# Editing an antibody Fv against a DUF4164 protein

The target is a DUF4164 domain-containing protein from an unclassified Aureimonas, and this sequence may be just one domain of it. The modelled site is almost entirely helical.

Target: MTTAKNLMNAMDTALDTARAEYRNAVLALATDEERKHEASNRQPANVDSIHHARTRVIALDAAREELARVIEEGASLSSTS

The binder is an antibody Fv with a heavy chain (HC) and a light chain (LC), each numbered sequentially.

Starting design: VH: EVKLVESEGGLVQPGSSMKFSCTASGFKLSVWQMAWVRQVPGKGLEWVANINRNSETIDYLDSLKSRFIISRDNAKNILYLQMSSLKSEDTATYYCARHRSSLTFKYWGQGTTLTVSS VL: DIVMTQSQKFMSTSVGDRVSVTCKASQNIFDFLAWYQQKPGQSPKALIYSASNRLSGVPDRFTGSGSGTDFTLTINNVQSEDLAYFCQQYFSSHRTFGGGTKLEIK

A model of the two together, with the target as the first chain:
Amino acid sequence: MTTAKNLMNAMDTALDTARAEYRNAVLALATDEERKHEASNRQPANVDSIHHARTRVIALDAAREELARVIEEGASLSSTS
Amino acid sequence: EVKLVESEGGLVQPGSSMKFSCTASGFKLSVWQMAWVRQVPGKGLEWVANINRNSETIDYLDSLKSRFIISRDNAKNILYLQMSSLKSEDTATYYCARHRSSLTFKYWGQGTTLTVSS
Amino acid sequence: DIVMTQSQKFMSTSVGDRVSVTCKASQNIFDFLAWYQQKPGQSPKALIYSASNRLSGVPDRFTGSGSGTDFTLTINNVQSEDLAYFCQQYFSSHRTFGGGTKLEIK
Repeated sequence: MTTAKNLMNAMDTALDTARAEYRNAVLALATDEERKHEASNRQPANVDSIHHARTRVIALDAAREELARVIEEGASLSSTS
Repeated sequence: EVKLVESEGGLVQPGSSMKFSCTASGFKLSVWQMAWVRQVPGKGLEWVANINRNSETIDYLDSLKSRFIISRDNAKNILYLQMSSLKSEDTATYYCARHRSSLTFKYWGQGTTLTVSS
Repeated sequence: DIVMTQSQKFMSTSVGDRVSVTCKASQNIFDFLAWYQQKPGQSPKALIYSASNRLSGVPDRFTGSGSGTDFTLTINNVQSEDLAYFCQQYFSSHRTFGGGTKLEIK
């Protein structure tokens, strides 16, 4: 297996994990708000963690796009040598 | 330039099988997650299936899971959709699409039309 | 499945106008929303992801906004073309699309 293939697999796994974590965080928020409807608490305790999870998804997605570009450029150079 | 070209469509009878291919040029298929999306006349767009770059993760629309198979040949730069037990509701224009890092479908083929009619 | 509703199927407007295309999700999808443009007889073209992030090469006259269940694509300086706009959620692995909104431009 090439180093590029291993890095792509790791990146794709990390991205899938980050998306699942973000989805779970937002689902937990929605469930928590249902339970707290009688309570006066306006915000769930984990708002910062949701923002961090969202930011990580966006950052990993952007990095994945750049990795793909670099790999495609490297494969092109190899085939022309 | 990135280009996706679907194989020729057709008119088939219910119960038939058909296989579409999508030939990619201007990029290495092996680097990208790919999808099939269909546009049903009068209704709109419907996601059919996704396949990651090494075929380890494959997802289908639940109603199609038993009849449709997405696959890829990275060496030939071709994506496939095998369709069996076709029904009239499968009548649609089928698009091959490349994911933008699993978020959106940035590049689309020109589409190929399947008509399932008795 | 998550139902995406675009309540206005057609909108009349004029070149140079500012229009807003709306999309409503049947449940909270946070910012997992994309917008597409489609010309008649052509395949869709992606414009926006993550509700508000423009793809490279998309003019800044296209602005996406909203989160949760209510989303808007704002088109400033409408051009003289007959175009349709679709929203799509990708919060679920079972991605779904809105029914589309067609601009009829004078």

Structures and binding effects here are computed, so however plausible, they remain unmeasured predictions. Each step edits the working design, the best so far. Initially this is the starting Fv, which cannot be placed reliably on the target.

## Step 1: HC Ser101→Pro

Ser101, in CDR-H3, has no assignable contacts. With proline, predicted affinity is about the same. Stiffening the loop leaves the placement uncertain, and serine stays.

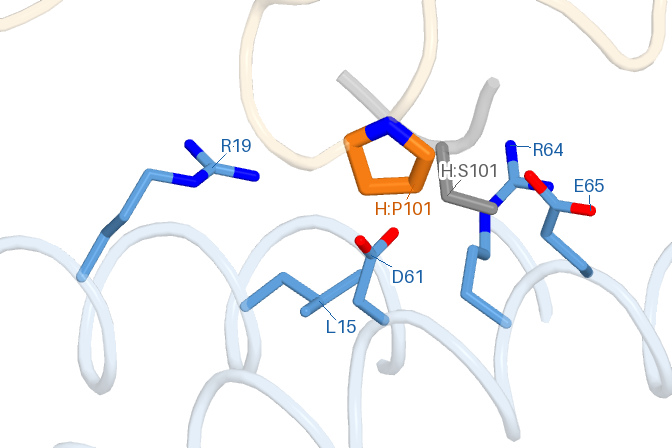
HC Ser101→Pro with target Arg19, Asp61 and Glu65; close-ups show the old side chain gray, the new one orange and target residues blue. Throughout, dashed lines are the polar contacts of just the one model drawn; the text goes by what most predictions agree on, which may be fewer bonds.

## Step 2: HC Ser102→Lys

The neighbouring Ser102 also lacks known partners. Lysine leaves predicted affinity essentially unchanged. The added charge yields no dependable binding mode and is dropped.

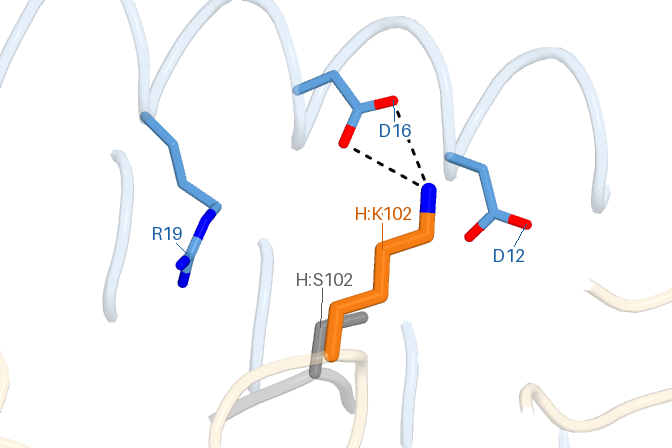
HC Ser102→Lys with target Asp12, Asp16 and Arg19.

## Step 3: HC Val31→Gly and LC Phe30→Pro

Neither Val31 in CDR-H1 nor Phe30 in CDR-L1 has established contacts. Predicted affinity holds level when both shrink. The complex remains unresolved, and both edits are discarded.

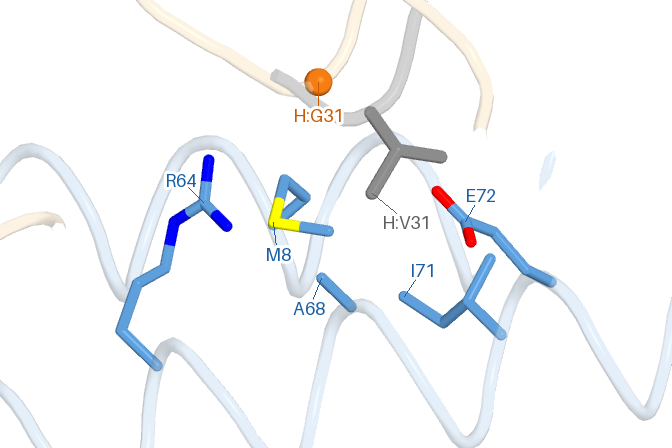
HC Val31→Gly with target Met8, Ala68 and Glu72.

## Step 4: HC Phe27→Tyr

This edit adds a hydroxyl to a CDR-H1 ring whose contacts are unknown. Predicted affinity hardly moves. The Fv is still unplaced, so phenylalanine remains.

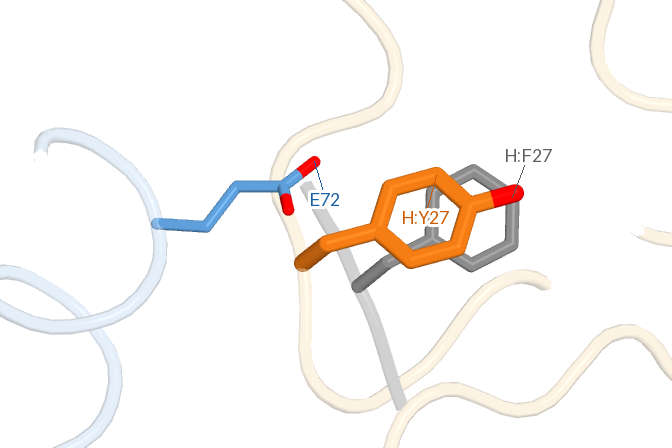
HC Phe27→Tyr with target Glu72.

## Step 5: HC unchanged, LC Phe30→Tyr and Phe91→Ile

These rings, in CDR-L1 and CDR-L3, have no identified partners. The pair gives similar predicted affinity. No trustworthy interface emerges, and neither edit is kept.

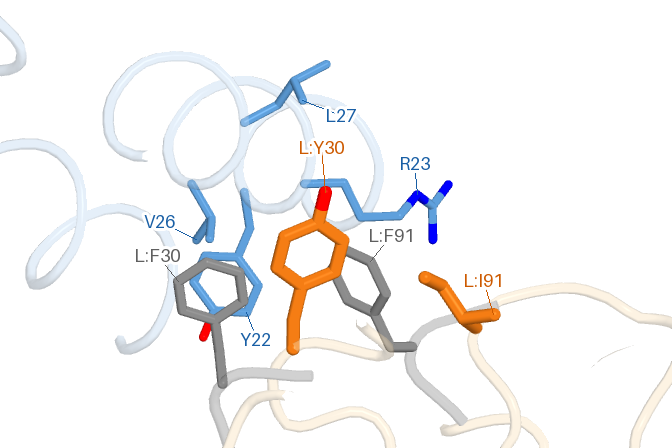
LC Phe30→Tyr and Phe91→Ile with target Tyr22, Arg23, Val26 and Leu27.

## Step 6: LC Phe91→Ile

Now Phe91, still without known contacts, is replaced alone. Predicted affinity is comparable. Exchanging one hydrophobic shape for another does not settle the complex, so the ring stays.

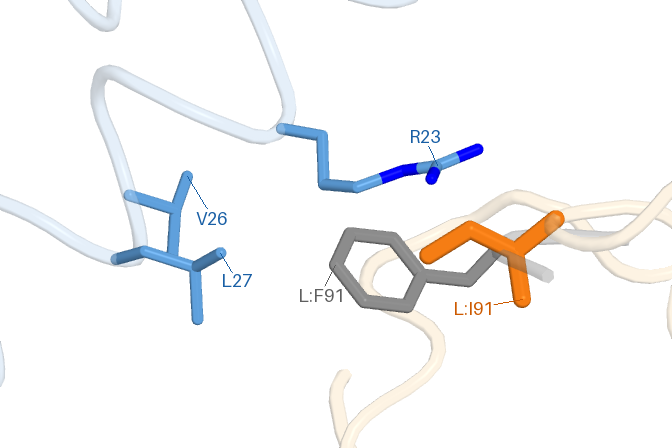
LC Phe91→Ile with target Arg23, Val26 and Leu27.

## Step 7: LC Ser92→Arg

What Ser92 touches from CDR-L3 is undetermined. Arginine makes little difference to predicted affinity. Its long, charged side chain finds no reliable partner and is not retained.

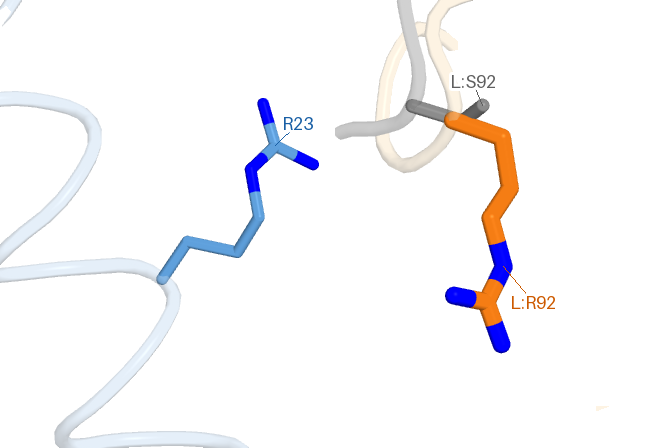
LC Ser92→Arg with target Arg23.

## Step 8: LC Ser50→Ile

Ser50, in CDR-L2, has no defined contacts either. Predicted affinity stays flat with isoleucine. The placement remains doubtful, and the starting Fv is still the working design.

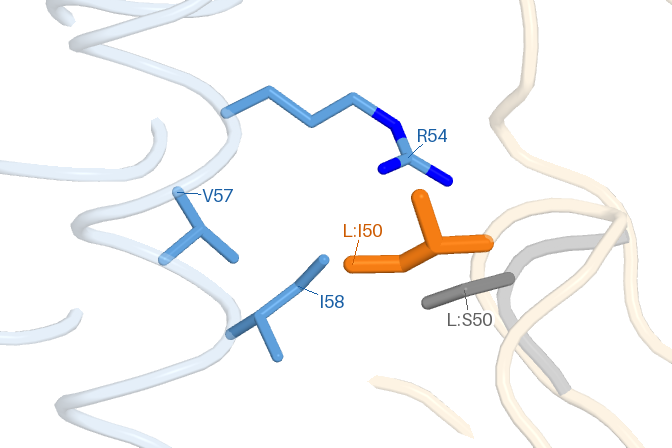
LC Ser50→Ile with target Arg54, Val57 and Ile58.

## Step 9: HC Val31→Leu and Arg53→Lys

Val31 in CDR-H1 and Arg53 in CDR-H2 both lack assignable partners. With these edits predicted affinity is much higher, and this becomes the working design.

The Fv now has a defined placement. Leu31 packs against target Met8, Ala68 and Glu72, and its backbone hydrogen-bonds to target Arg64. Lys53 hydrogen-bonds to target Asn9 and forms a salt bridge with Asp12, although it lies near the like-charged Arg64. Leucine's longer reach and lysine's charge pairing may both help anchor the HC, but neither edit is tested alone.

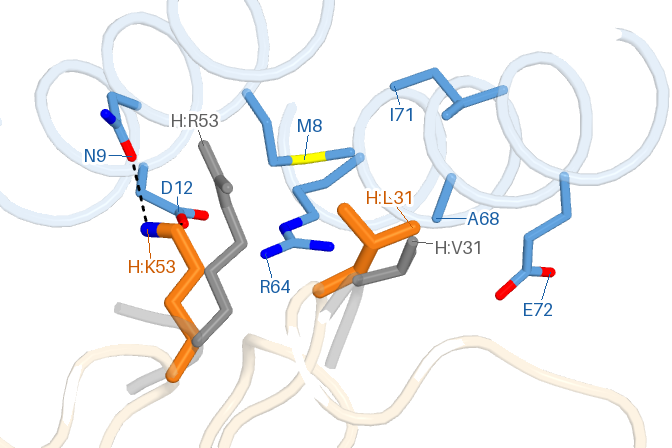
HC Val31→Leu and Arg53→Lys with target Met8, Asn9, Asp12, Arg64, Ala68 and Glu72.

## Step 10: HC Ser101→Gln

Ser101 now hydrogen-bonds to target Asp61 and, through its backbone, to Arg19. Glutamine gives about the same predicted affinity and is not adopted. It keeps the backbone bond and trades the Asp61 bond for packing on target Leu15 and Arg64, while LC Asn53 loses contact with target Ile58. Gains and losses probably cancel.

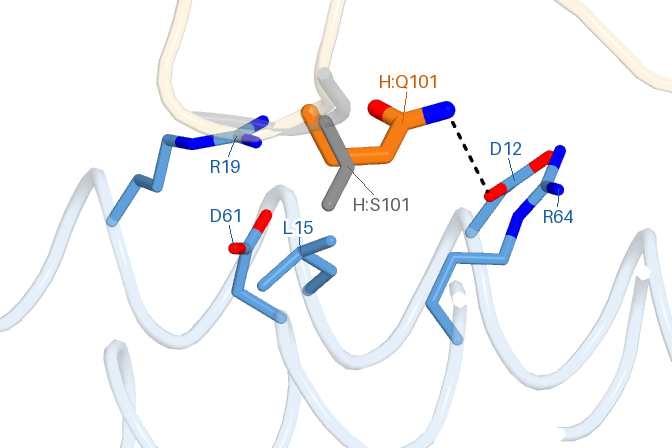
HC Ser101→Gln with target Leu15, Arg19, Asp61 and Arg64.

## Step 11: HC Leu31→Glu and Arg98→Lys

Leu31 rests against target Met8, Ala68 and Glu72, while Arg98 in CDR-H3 forms a salt bridge with target Glu65. Predicted affinity is lower, so both edits are rejected.

Glu31 retains only the backbone bond to target Arg64, and Lys98 has no persistent partner. HC Lys28 loses its backbone bond to target Glu72, though LC Tyr49 gains a hydrogen bond to target Asp61. Glutamate probably suits this partly hydrophobic, partly acidic patch poorly, and lysine may lack arginine's reach. Either edit could be responsible.

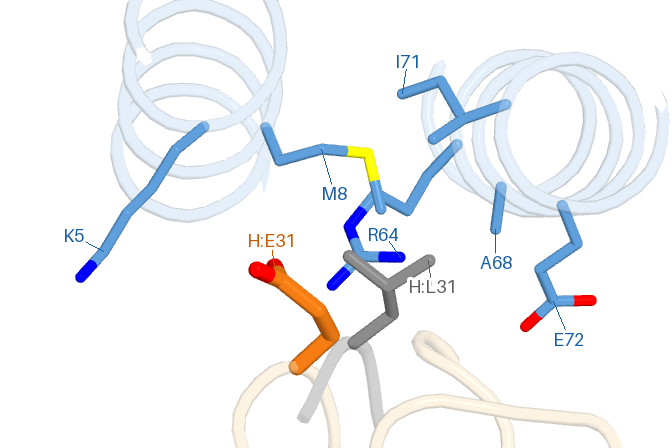
HC Leu31→Glu with target Met8, Arg64, Ala68 and Glu72.

## Step 12: LC Ser50→Gly

Ser50 hydrogen-bonds to target Arg54 through its backbone. Removing the side chain leaves predicted affinity level, and serine stays. The bond survives, as might be expected of a main-chain contact, although LC Asn53 comes away from target Ile58.

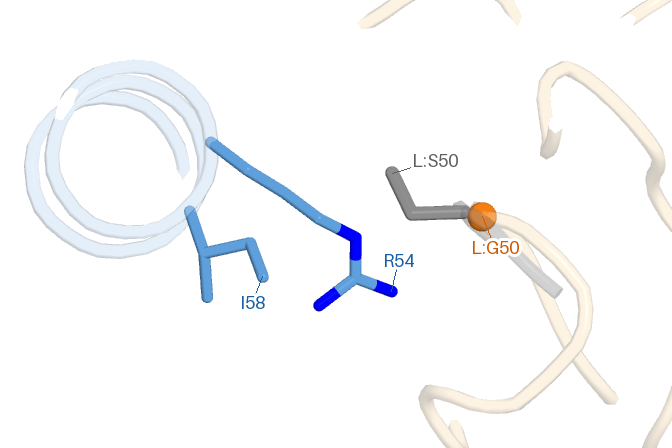
LC Ser50→Gly with target Arg54 and Ile58.

## Step 13: LC Ser52→Asp

Ser52, also in CDR-L2, hydrogen-bonds to target Arg54. Predicted affinity is little changed, so aspartate is not kept. It forms a salt bridge with that arginine, and HC Leu31 adds packing on target Ile71. Perhaps the cost of stripping water from the charge offsets the new pairing.

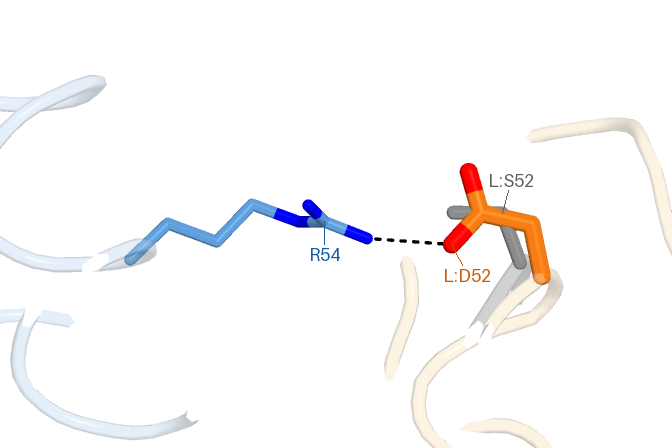
LC Ser52→Asp with target Arg54.

## Step 14: LC Phe32→Tyr

Phe32, in CDR-L1, lies against target Tyr22. Tyrosine brings no real change in predicted affinity and is set aside. The ring contact persists, and HC Ser101 gains a hydrogen bond to the backbone of target Asp61. Either ring seems adequate here.

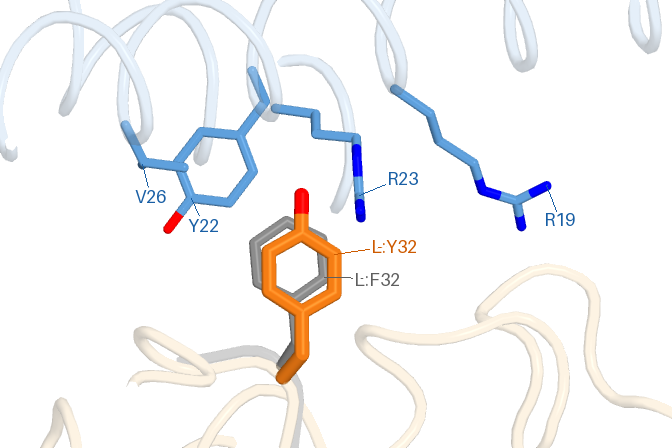
LC Phe32→Tyr with target Arg19, Tyr22 and Arg23.

## Step 15: HC Ser102→Pro

The backbone of Ser102 hydrogen-bonds to target Asp61. Predicted affinity remains similar, and serine is retained. Proline, which has no backbone NH, loses that bond and only grazes target Arg19. HC Arg100 stops packing on target Glu65, while HC Leu31 reaches target Ile71. The lost bond appears dispensable.

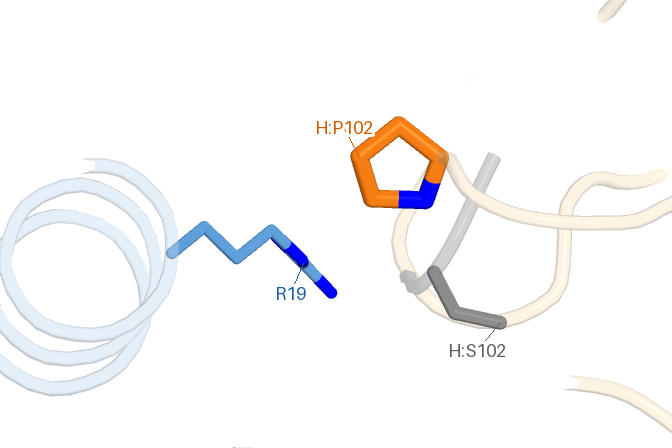
HC Ser102→Pro with target Arg19, the old binder overlaid on the new pose.

## Step 16: HC Lys28→Ile

Lys28, in CDR-H1, packs against target Glu72 and bonds to it through the backbone. Isoleucine gives higher predicted affinity and enters the working design.

Both contacts remain. HC Leu31 gains target Ile71 and LC Asn53 loses target Ile58, but each shift also occurs in neutral steps, so the contacts do not explain the gain. Lysine has no salt bridge to lose here, and a less flexible, branched side chain may steady the loop.

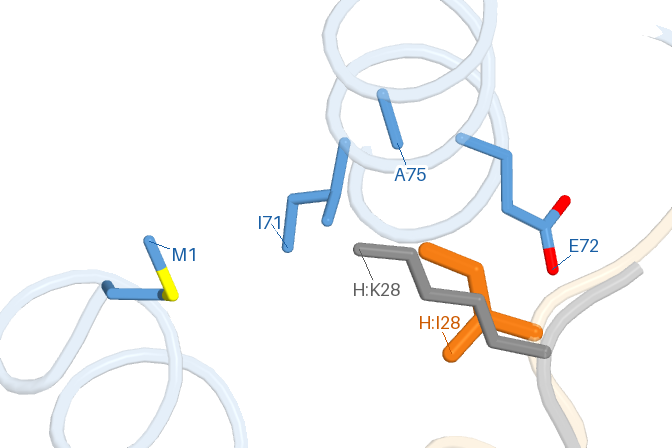
HC Lys28→Ile with target Met1, Ile71, Glu72 and Ala75.

## Step 17: HC Ser101→Asp

Ser101 still bonds to target Asp61 and, by its backbone, to Arg19. Predicted affinity is about equal with aspartate, which is not carried forward. Asp101 packs on and forms a salt bridge with target Arg19 but sits near Asp61. HC Lys106 gains a salt bridge to target Glu65, and LC Asn53 regains target Ile58. Repulsion from Asp61 may cancel these gains.

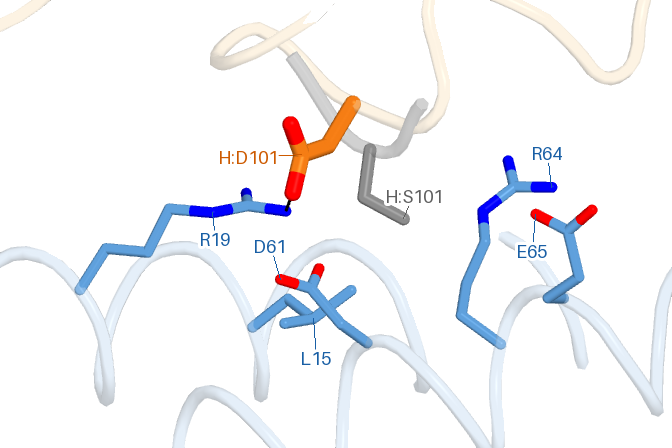
HC Ser101→Asp with target Arg19, Asp61 and Glu65.

## Step 18: LC Phe91→Asp

Phe91 engages target Arg23 only through a backbone hydrogen bond. Predicted affinity is higher with aspartate, and the edit joins the working design.

Asp91 keeps that bond and adds a salt bridge to the same arginine. LC Phe30 gains packing on target Arg23, and LC Phe32 on target Arg19. The acid probably holds Arg23 where the neighbouring rings can cover it. Isoleucine offered no such charge, though it was tried before the Fv had a defined placement.

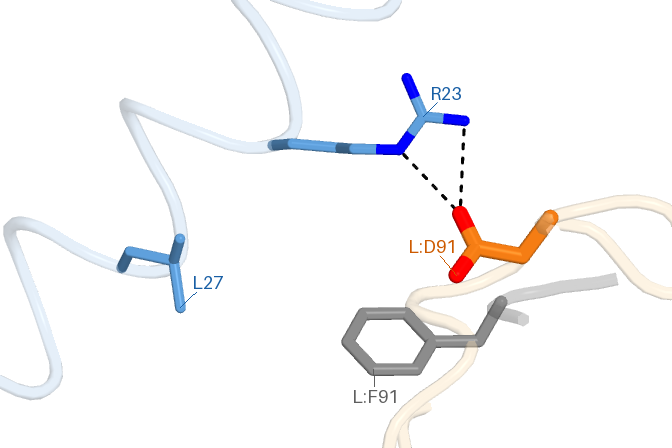
LC Phe91→Asp with target Arg23 and Leu27.

## The resulting design

The best design carries HC Lys28→Ile, Val31→Leu and Arg53→Lys, plus LC Phe91→Asp. Its predicted affinity is far higher than at the start, with moderate confidence in the modelled interface.

Final design: VH: EVKLVESEGGLVQPGSSMKFSCTASGFILSLWQMAWVRQVPGKGLEWVANINKNSETIDYLDSLKSRFIISRDNAKNILYLQMSSLKSEDTATYYCARHRSSLTFKYWGQGTTLTVSS VL: DIVMTQSQKFMSTSVGDRVSVTCKASQNIFDFLAWYQQKPGQSPKALIYSASNRLSGVPDRFTGSGSGTDFTLTINNVQSEDLAYFCQQYDSSHRTFGGGTKLEIK

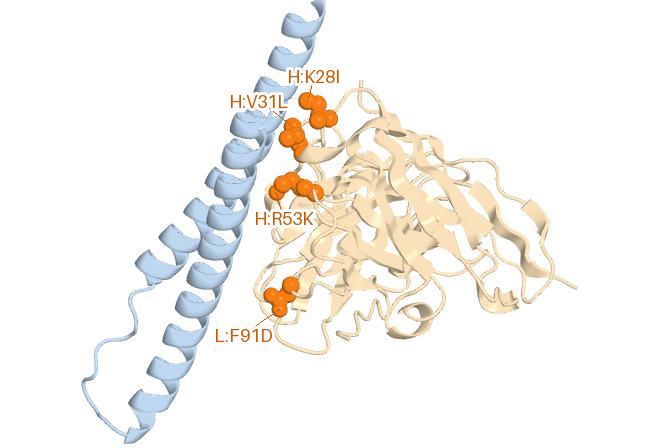
The whole final complex, target pale blue and binder pale orange, with side chains that differ from the start as orange spheres.

## What this target wants from a binder

The predictions favor hydrophobic side chains in CDR-H1: HC Ile28 against target Met1 and Glu72, Leu31 against Met8, Ala68 and Ile71, and Trp32 against Glu65 and Ala68. The target's acids are met by bases, with HC Lys53 at Asp12 and HC Arg100 at Asp61 and Glu65. HC Ser101 adds hydrogen bonds there but tolerates replacement.

On the LC, the models favor aromatic rings at positions 30 and 32, covering target Arg19, Tyr22, Arg23, Val26 and Leu27. Acids meet the target's arginines, with LC Asp91 at Arg23 and LC Asp31 at Arg54.

The predictions argue against combining an acid at HC 31 with lysine at HC 98. They also caution against adding salt bridges indiscriminately: aspartate at LC 52 or HC 101 forms one without raising predicted affinity.